The target is an HTH gntR-type domain-containing protein from an Acidobacteriota bacterium, and the sequence used here may be just one domain of it. Its binding site consists of one face of a helix and the loops nearby.

Target sequence: MQFWFARASEVSIREQLVTQVILGILSDDLSPGQRLPSTRELARRFHLHPNTISAGYRQLERDKWVESLARH

Starting design, a 90-residue minibinder: QIIIDEEEEEEIIEEIEELLDQLDDDNPYVRQFKATYRKYGATRRGVVILARIFMSFAAEEGPDEETLDIIWRILTLILRIYLRRLRRRQ

In silico complex, binder last:
């Protein structure tokens, strides 16, 4: 899945992340069981704060958009 | 996740329309985006097709970043409406 962030947007980076993941799920670009990039990888790649990425991922998990199958 | 009541939905739709008016119709992606929004609105099918139009435009060499930003903002607002309507059906 390819990510894109607009730095000059009124939409917060967290909301952009959450939106892109949801859109990926709805459009089948993100398959069940597919892993999202790590917090560190996205933060480094796009020069974003790791806490922003973590908060977005936690929101997605809390709202049941994303589930990890990493242990099973 | 953003939850907005019914009165705020109309304000979001007005913002979408204002942003759509800022787009240049000479751009074929803009024409596709507007046509898709008019046909499907904030339905699941609409959201999916609009997202694919955005991704195709963003993948072009040297895309107009101002136009991409406006389309991204519209897509985010459309998703808010879709998700709110989805939760109301639960």
């Amino acid at each position: 899945m390819q990510f894109w962030f607009a730095r000059a947007s009124e939409v917060s980076i967290r909301e952009q992340l959450v939106t892109q993941v949801i859109l990926g799920i709805l459009s089948d670009d993100l398959s069940p069981g597919q892993r999202l990039p790590s917090t560190r990888e996205l933060a480094r790649r796009f020069h974003l704060h790791p806490n922003t990425i973590s908060a977005g991922y936690r929101q997605l998990e809390r709202d049941k958009w994303v589930e990890s199958l990493a242990r099973h | 996740q953003i939850i907005i009541d019914e009165e705020e939905e109309e304000e979001i739709i007005e913002e979408i329309e204002e942003l759509l008016d800022q787009l240049d119709d000479d751009n074929p992606y803009v024409r596709q985006f507007k046509a898709t929004y008019r046909k499907y609105g904030a339905t699941r099918r609409g959201v999916v097709i609009l997202a694919r139009i955005f991704m195709s435009f963003a993948a072009e060499e040297g895309p107009d970043e101002e136009t991409l930003d406006i389309i991204w903002r519209i897509l985010t607002l459309i998703l808010r409406i879709y998700l709110r309507r989805l939760r109301r059906r639960q």

The target's helix presents Glu15, Gln16, Thr19, Gln20, Ile22, Leu23, Leu26 and Ser27, while its loops contribute Trp4, Ser9, Glu10, Val11 and Trp65, among others. The binder meets them with its third and fourth helices. All structures and binding effects here are inferred by computation, not observed in experiments.

Each round makes replacements in the binder and compares the result with the reference, the best design so far.

Problem: Is a variant with methionine in place of Gln1, tyrosine in place of both Phe54 and Asp69, and phenylalanine in place of Arg80 going to bind worse than the starting design?

Solution: Yes, it is predicted to be worse. In the reference, Phe54 rests on the target's Trp4, Asp69 touches its Ser9, and Arg80 forms a salt bridge with its Glu15. Phenylalanine cannot supply that charge, but the variant cannot be placed reliably on the target, so the cause stays open.

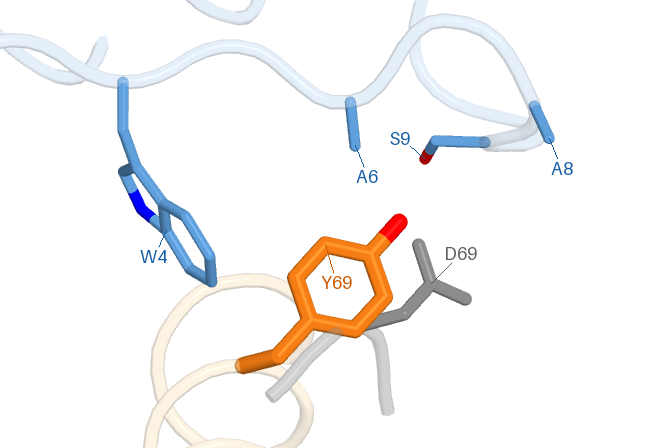
Tyrosine in place of Asp69 near target Trp4, Ala6, Ala8 and Ser9, with the old side chain gray, the new one orange and target residues blue. These views use one predicted model apiece and draw its polar contacts as dashes; the text counts only contacts that most of the models share.

Problem: Would methionine in place of Trp72 be expected to raise or lower binding?

Solution: Raise it, most likely, and by a lot. On the fourth helix, tryptophan spans the target's Trp4, Gln16, Thr19, Gln20 and Leu23 and hydrogen bonds to Gln16. Methionine keeps only the packing on Gln16, Thr19 and Gln20, while binder Thr76 now reaches Thr19 too. A slim, flexible chain may let the helix settle better than a rigid double ring does. This variant becomes the reference.

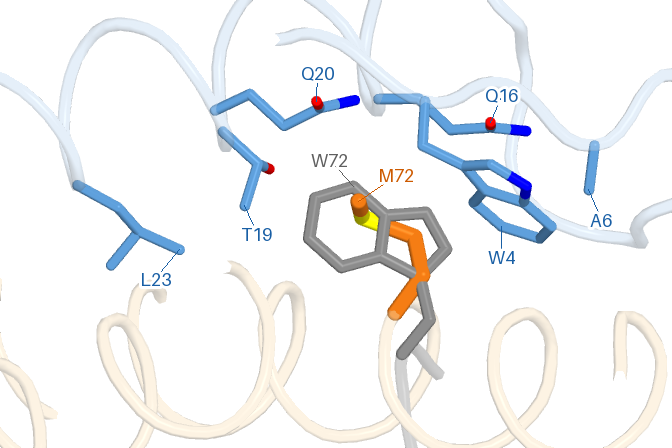
Methionine in place of Trp72, with target Trp4, Gln16, Thr19, Gln20 and Leu23.

Problem: What's the likely effect of valine in place of Leu68 and histidine in place of Arg80?

Solution: Likely a loss in binding. Valine still touches the target's Trp4, but histidine reduces the salt bridge with its Glu15 to a hydrogen bond, and binder Tyr82 leaves target Leu26. Weaker charge pairing is plausible, though neither replacement is tested alone.

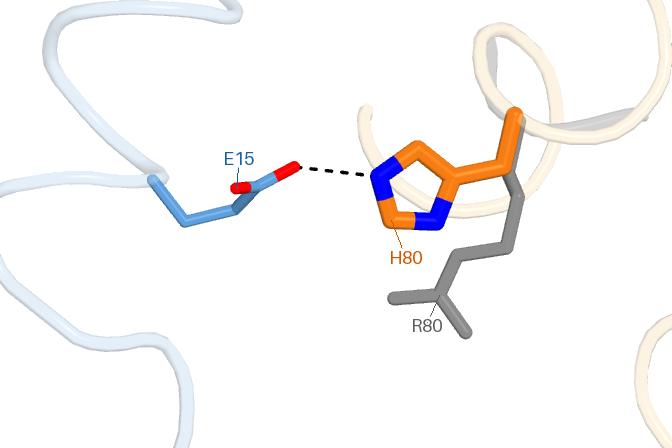
Histidine in place of Arg80, with target Glu15.

Problem: Can a variant with asparagine in place of Gln1 and glutamate in place of Ile2 out-bind the reference?

Solution: Yes, in the prediction it can. Neither position at the start of the binder touches the target steadily, before or after, so contacts do not explain the gain. Both replacements carry forward.

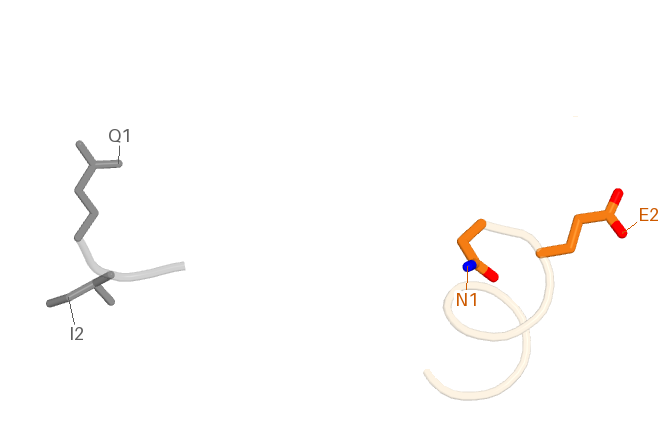
Asparagine in place of Gln1 and glutamate in place of Ile2, with the old binder laid onto the new pose and no target residue close enough to draw.

Problem: How is the thermodynamic favorability of binding affected by valine in place of Leu79 and asparagine in place of Arg80?

Solution: It is predicted to go down sharply. Leucine covers the target's Thr19, Ile22 and Leu23, and the shorter valine misses Thr19. Neutral asparagine lets go of target Glu15. Lost packing and lost charge probably both matter.

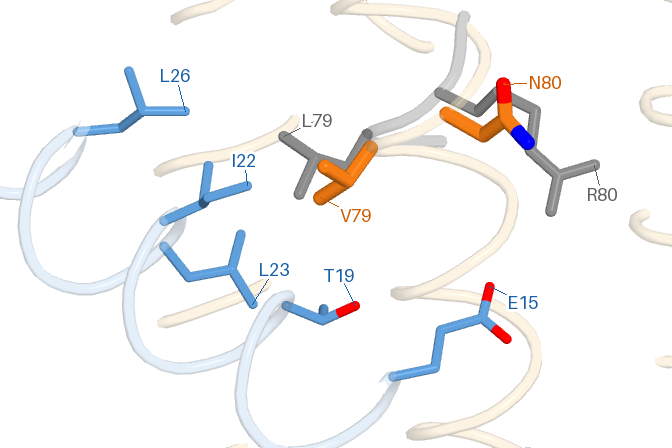
Valine in place of Leu79 and asparagine in place of Arg80, with target Glu15, Thr19, Ile22, Leu23 and Leu26.

Problem: Is the variant with serine in place of Asp5 going to bind worse?

Solution: No, about equally, by the computation. Neither side chain at this first-helix position holds on to the target. Binder Val48 picks up target Leu26 without evident benefit, and the reference stands.

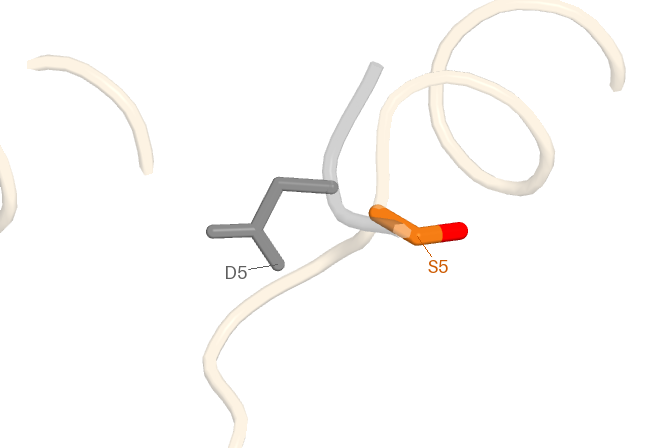
Serine in place of Asp5, with no target residue close enough to draw.

Problem: Would threonine in place of Val47, glutamine in place of Arg52, alanine in place of Glu65 and asparagine in place of Arg73 be expected to raise or lower binding?

Solution: Lower it, most likely, and substantially. Position 52 loses its hydrogen bond to the backbone of target Ser27, and position 65 pulls back from target Trp4. Position 73 keeps the target's Val11 but loses a salt bridge with its Glu10, while position 47 stays marginal. The separate costs cannot be told apart.

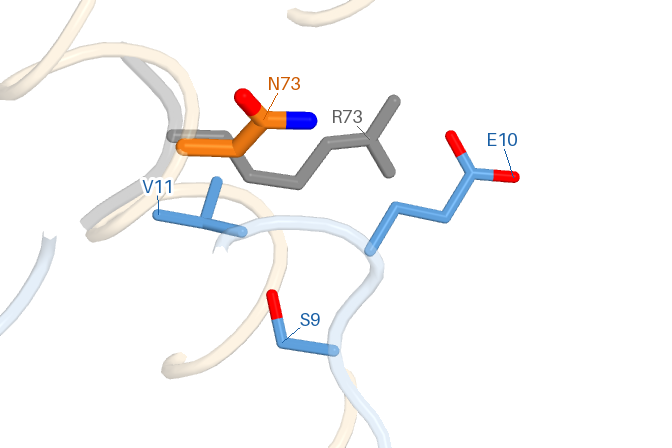
Asparagine in place of Arg73, with target Ser9, Glu10 and Val11.

Problem: What's the likely effect of glutamine in place of Arg52, leucine in place of Ala58, arginine in place of Leu79 and aspartate in place of Tyr82?

Solution: Likely a large loss in binding. The new Arg79 pairs with the target's Glu15 and hydrogen bonds to its Thr19, but gives up its Leu23. Asp82 only grazes target Leu26, where tyrosine lay against it. Leu58 stays on target Trp4, the bond to target Ser27 goes again, and the whole binder shifts. Charged groups appear poorly suited to this greasy end of the site.

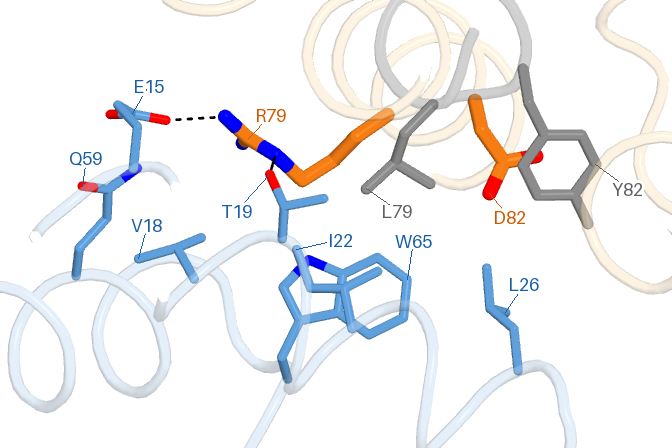
Arginine in place of Leu79 and aspartate in place of Tyr82, with target residues including Glu15, Thr19, Ile22, Leu26 and Trp65.

Problem: Can a variant with isoleucine in place of Val48, histidine in place of Phe54, glycine in place of Ala58 and asparagine in place of Asp69 out-bind the reference?

Solution: No, it is predicted to fall far short. Ile48 stays on target Ser27. His54 adds a hydrogen bond to target Trp4 but loses target Gln20, Gly58 scarcely reaches Trp4, and Asn69 drops the hydrogen bond to target Ser9. Thinner nonpolar cover around Trp4 may contribute, as may glycine's tendency to loosen helices.

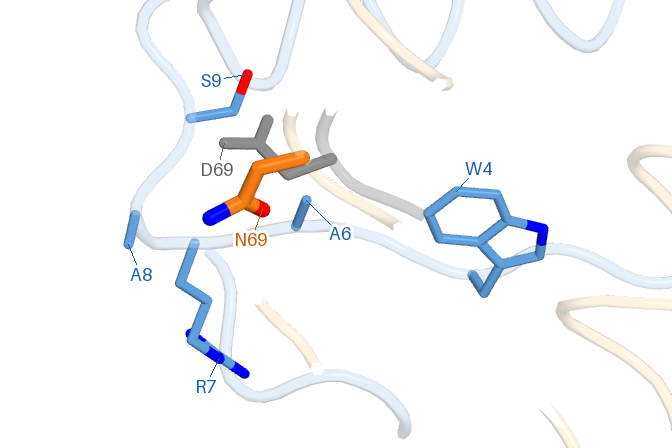
Asparagine in place of Asp69, with target Trp4, Ala6, Arg7, Ala8 and Ser9.

Problem: How is the favorability of binding affected by lysine in place of Arg44, valine in place of Ala58, methionine in place of Leu68 and glutamine in place of Arg73?

Solution: It is predicted to go up. Val58 adds the target's Gln2 to its contact with Trp4, Met68 stays on that ring, and binder Met72 now joins them. Lys44 gives up a hydrogen bond to the backbone of target Leu26, and Gln73 keeps target Val11 without the Glu10 salt bridge. Closer packing around Trp4 may outweigh those losses, though no single replacement can take the credit. All four carry forward.

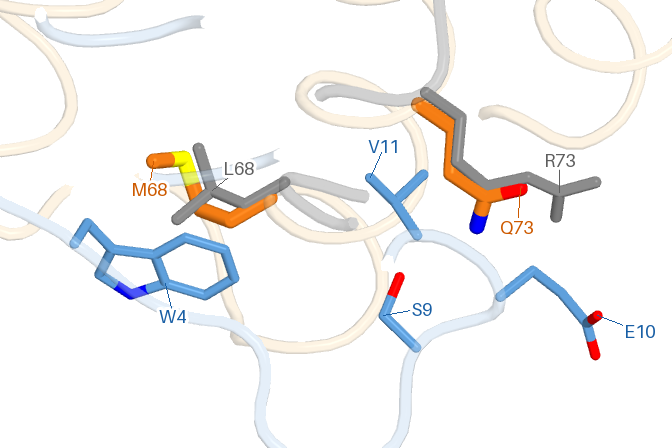
Glutamine in place of Arg73 and methionine in place of Leu68, with target Trp4, Ser9, Glu10 and Val11.

Problem: Is a variant with leucine in place of Ile4, Ile13 and Met68, and arginine in place of Ser56, going to bind worse?

Solution: Yes, much worse, by the computation. Of these positions only 68 touches the target, and leucine there loses Trp4. Binder Phe54 and Val58 also slip off target Gln20 and Gln2. Leucine did reach Trp4 in earlier designs, so its fit seems to depend on its surroundings, and the other replacements may contribute.

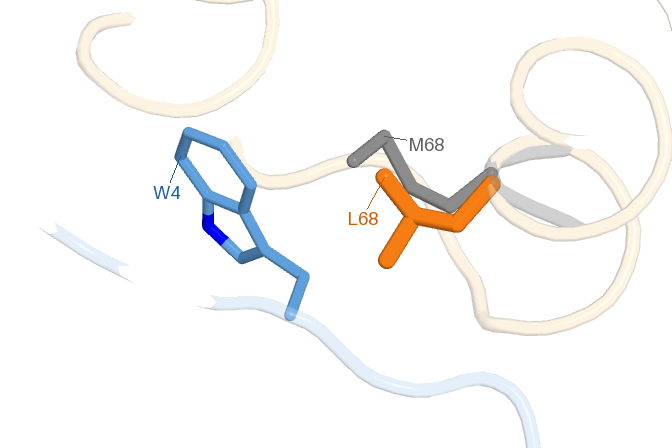
Leucine in place of Met68, with target Trp4.

Problem: Would valine in place of Ile12 and alanine in place of Leu86 be expected to raise or lower binding?

Solution: Neither; binding would likely stay about the same. Both trim side chains that have no lasting contact with the target, and neither is kept.

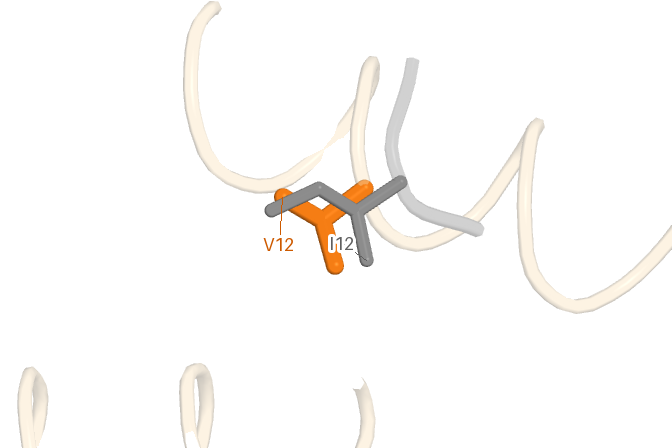
Valine in place of Ile12, with no target residue close enough to draw.

Problem: What's the likely effect of phenylalanine in place of Met68 and asparagine in place of Thr76?

Solution: Likely a steep loss in binding. Phe68 extends beyond the target's Trp4 to Phe5 and Ala6, but binder Met72 loses Trp4 and Val58 loses target Gln2. Asn76 trades threonine's packing on target Val11, Glu15 and Thr19 for a hydrogen bond to Thr19. The ring may crowd its neighbors, and asparagine may fill its space less well.

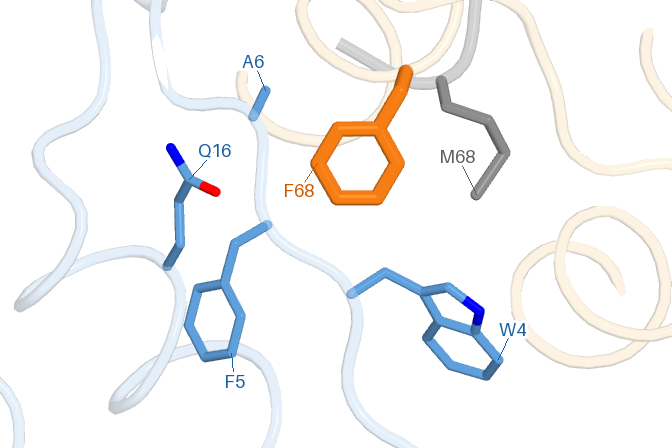
Phenylalanine in place of Met68, with target Trp4, Phe5, Ala6 and Gln16.

Problem: Can a variant with isoleucine in place of Val48, alanine in place of Met55, phenylalanine in place of Leu75 and valine in place of Thr76 out-bind the reference?

Solution: No, it is expected to fall far short. Ala55 loses methionine's contact with target Asp29, while Ile48 adds target Leu26. Phe75 stays on target Leu23, and Val76 keeps threonine's partners. Binder Phe54 and Val58 again lose target Gln20 and Gln2, so extra bulk may be unseating the third helix, though contacts explain the drop only partly.

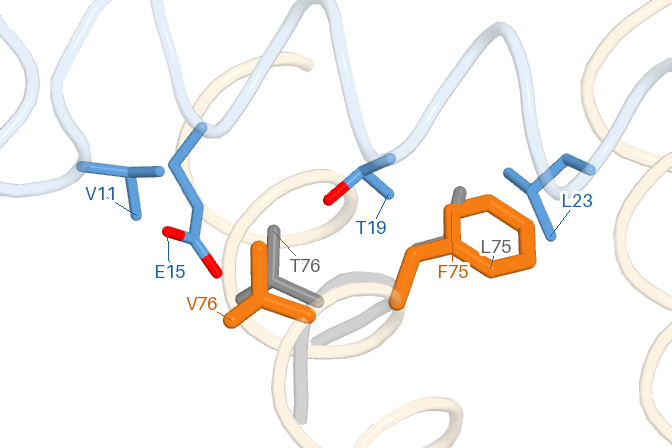
Valine in place of Thr76 and phenylalanine in place of Leu75, with target Val11, Glu15, Thr19 and Leu23.

Problem: How is the favorability of binding affected by alanine in place of Glu11?

Solution: It is predicted to be essentially unaffected. This first-helix position does not engage the target with either residue. Binder Leu79 loses target Leu23 at no clear cost, and the reference stands.

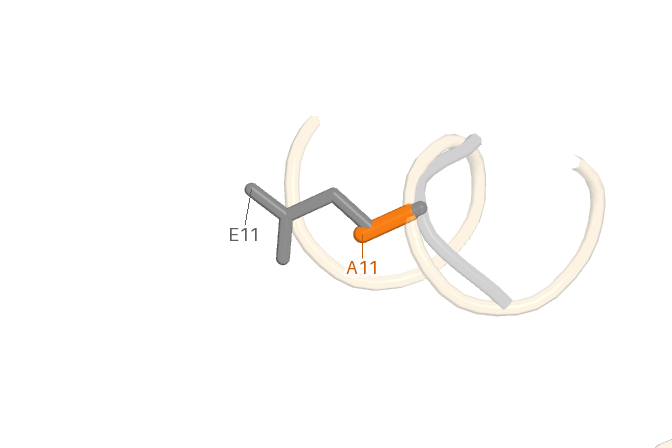
Alanine in place of Glu11, with no target residue close enough to draw.

Problem: Is the variant with threonine in place of Ile78 going to bind worse?

Solution: No, about equally, in the prediction. Although it sits on the fourth helix, position 78 has no steady target partner either way. Binder Thr76 switches from packing on target Thr19 to hydrogen bonding with it, and the reference stays.

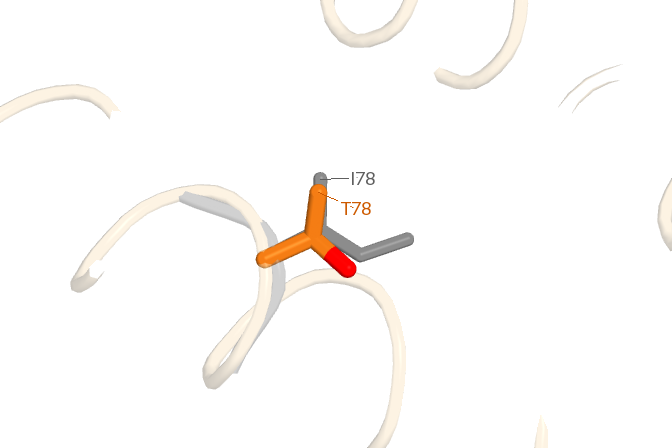
Threonine in place of Ile78, with no target residue close enough to draw.

The best design overall comes from the tenth round. It carries Asn1, Glu2, Lys44, Val58, Met68, Met72 and Gln73, has a confidently modelled interface, and is predicted to bind far better than the start.

Final design: NEIIDEEEEEEIIEEIEELLDQLDDDNPYVRQFKATYRKYGATKRGVVILARIFMSFVAEEGPDEETMDIIMQILTLILRIYLRRLRRRQ

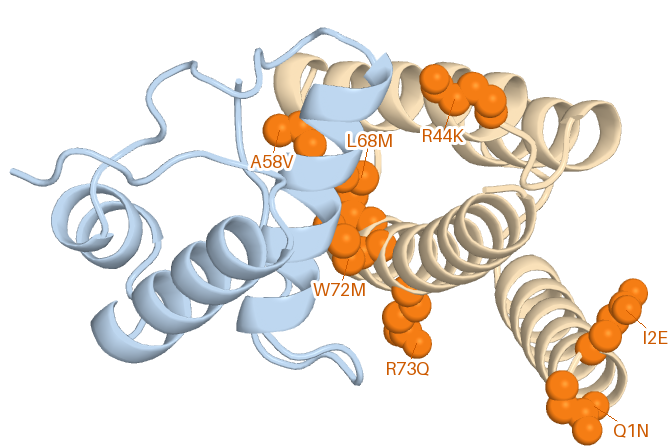
The final complex, with the target pale blue, the binder pale orange and side chains that differ from the start as orange spheres.

The predictions favor a close, nonpolar fit around the target's Trp4, made by binder Phe54, Val58, Met68 and Met72. The clearest evidence is at position 72, where flexible methionine alone far outdoes tryptophan. Along the target's helix, they favor compact Thr76 against Thr19 and nearby Val11, then Ala51, Leu75, Leu79 and Tyr82 over the hydrophobic strip of Ile22, Leu23 and Leu26, with Leu83 on target Trp65.

Among polar contacts, they favor keeping Arg80 paired with target Glu15, Arg52 bonded to the backbone of target Ser27, and Asp69 bonded to target Ser9, although these were only replaced alongside other changes. The salt bridge to target Glu10 appears dispensable. With the same caution about combined replacements, the predictions argue against aromatic rings at 68 and 75, charges at 79 and 82, shorter side chains at 55, 58 and 79, and trading packing for a hydrogen bond at 54 or swapping in asparagine at 76.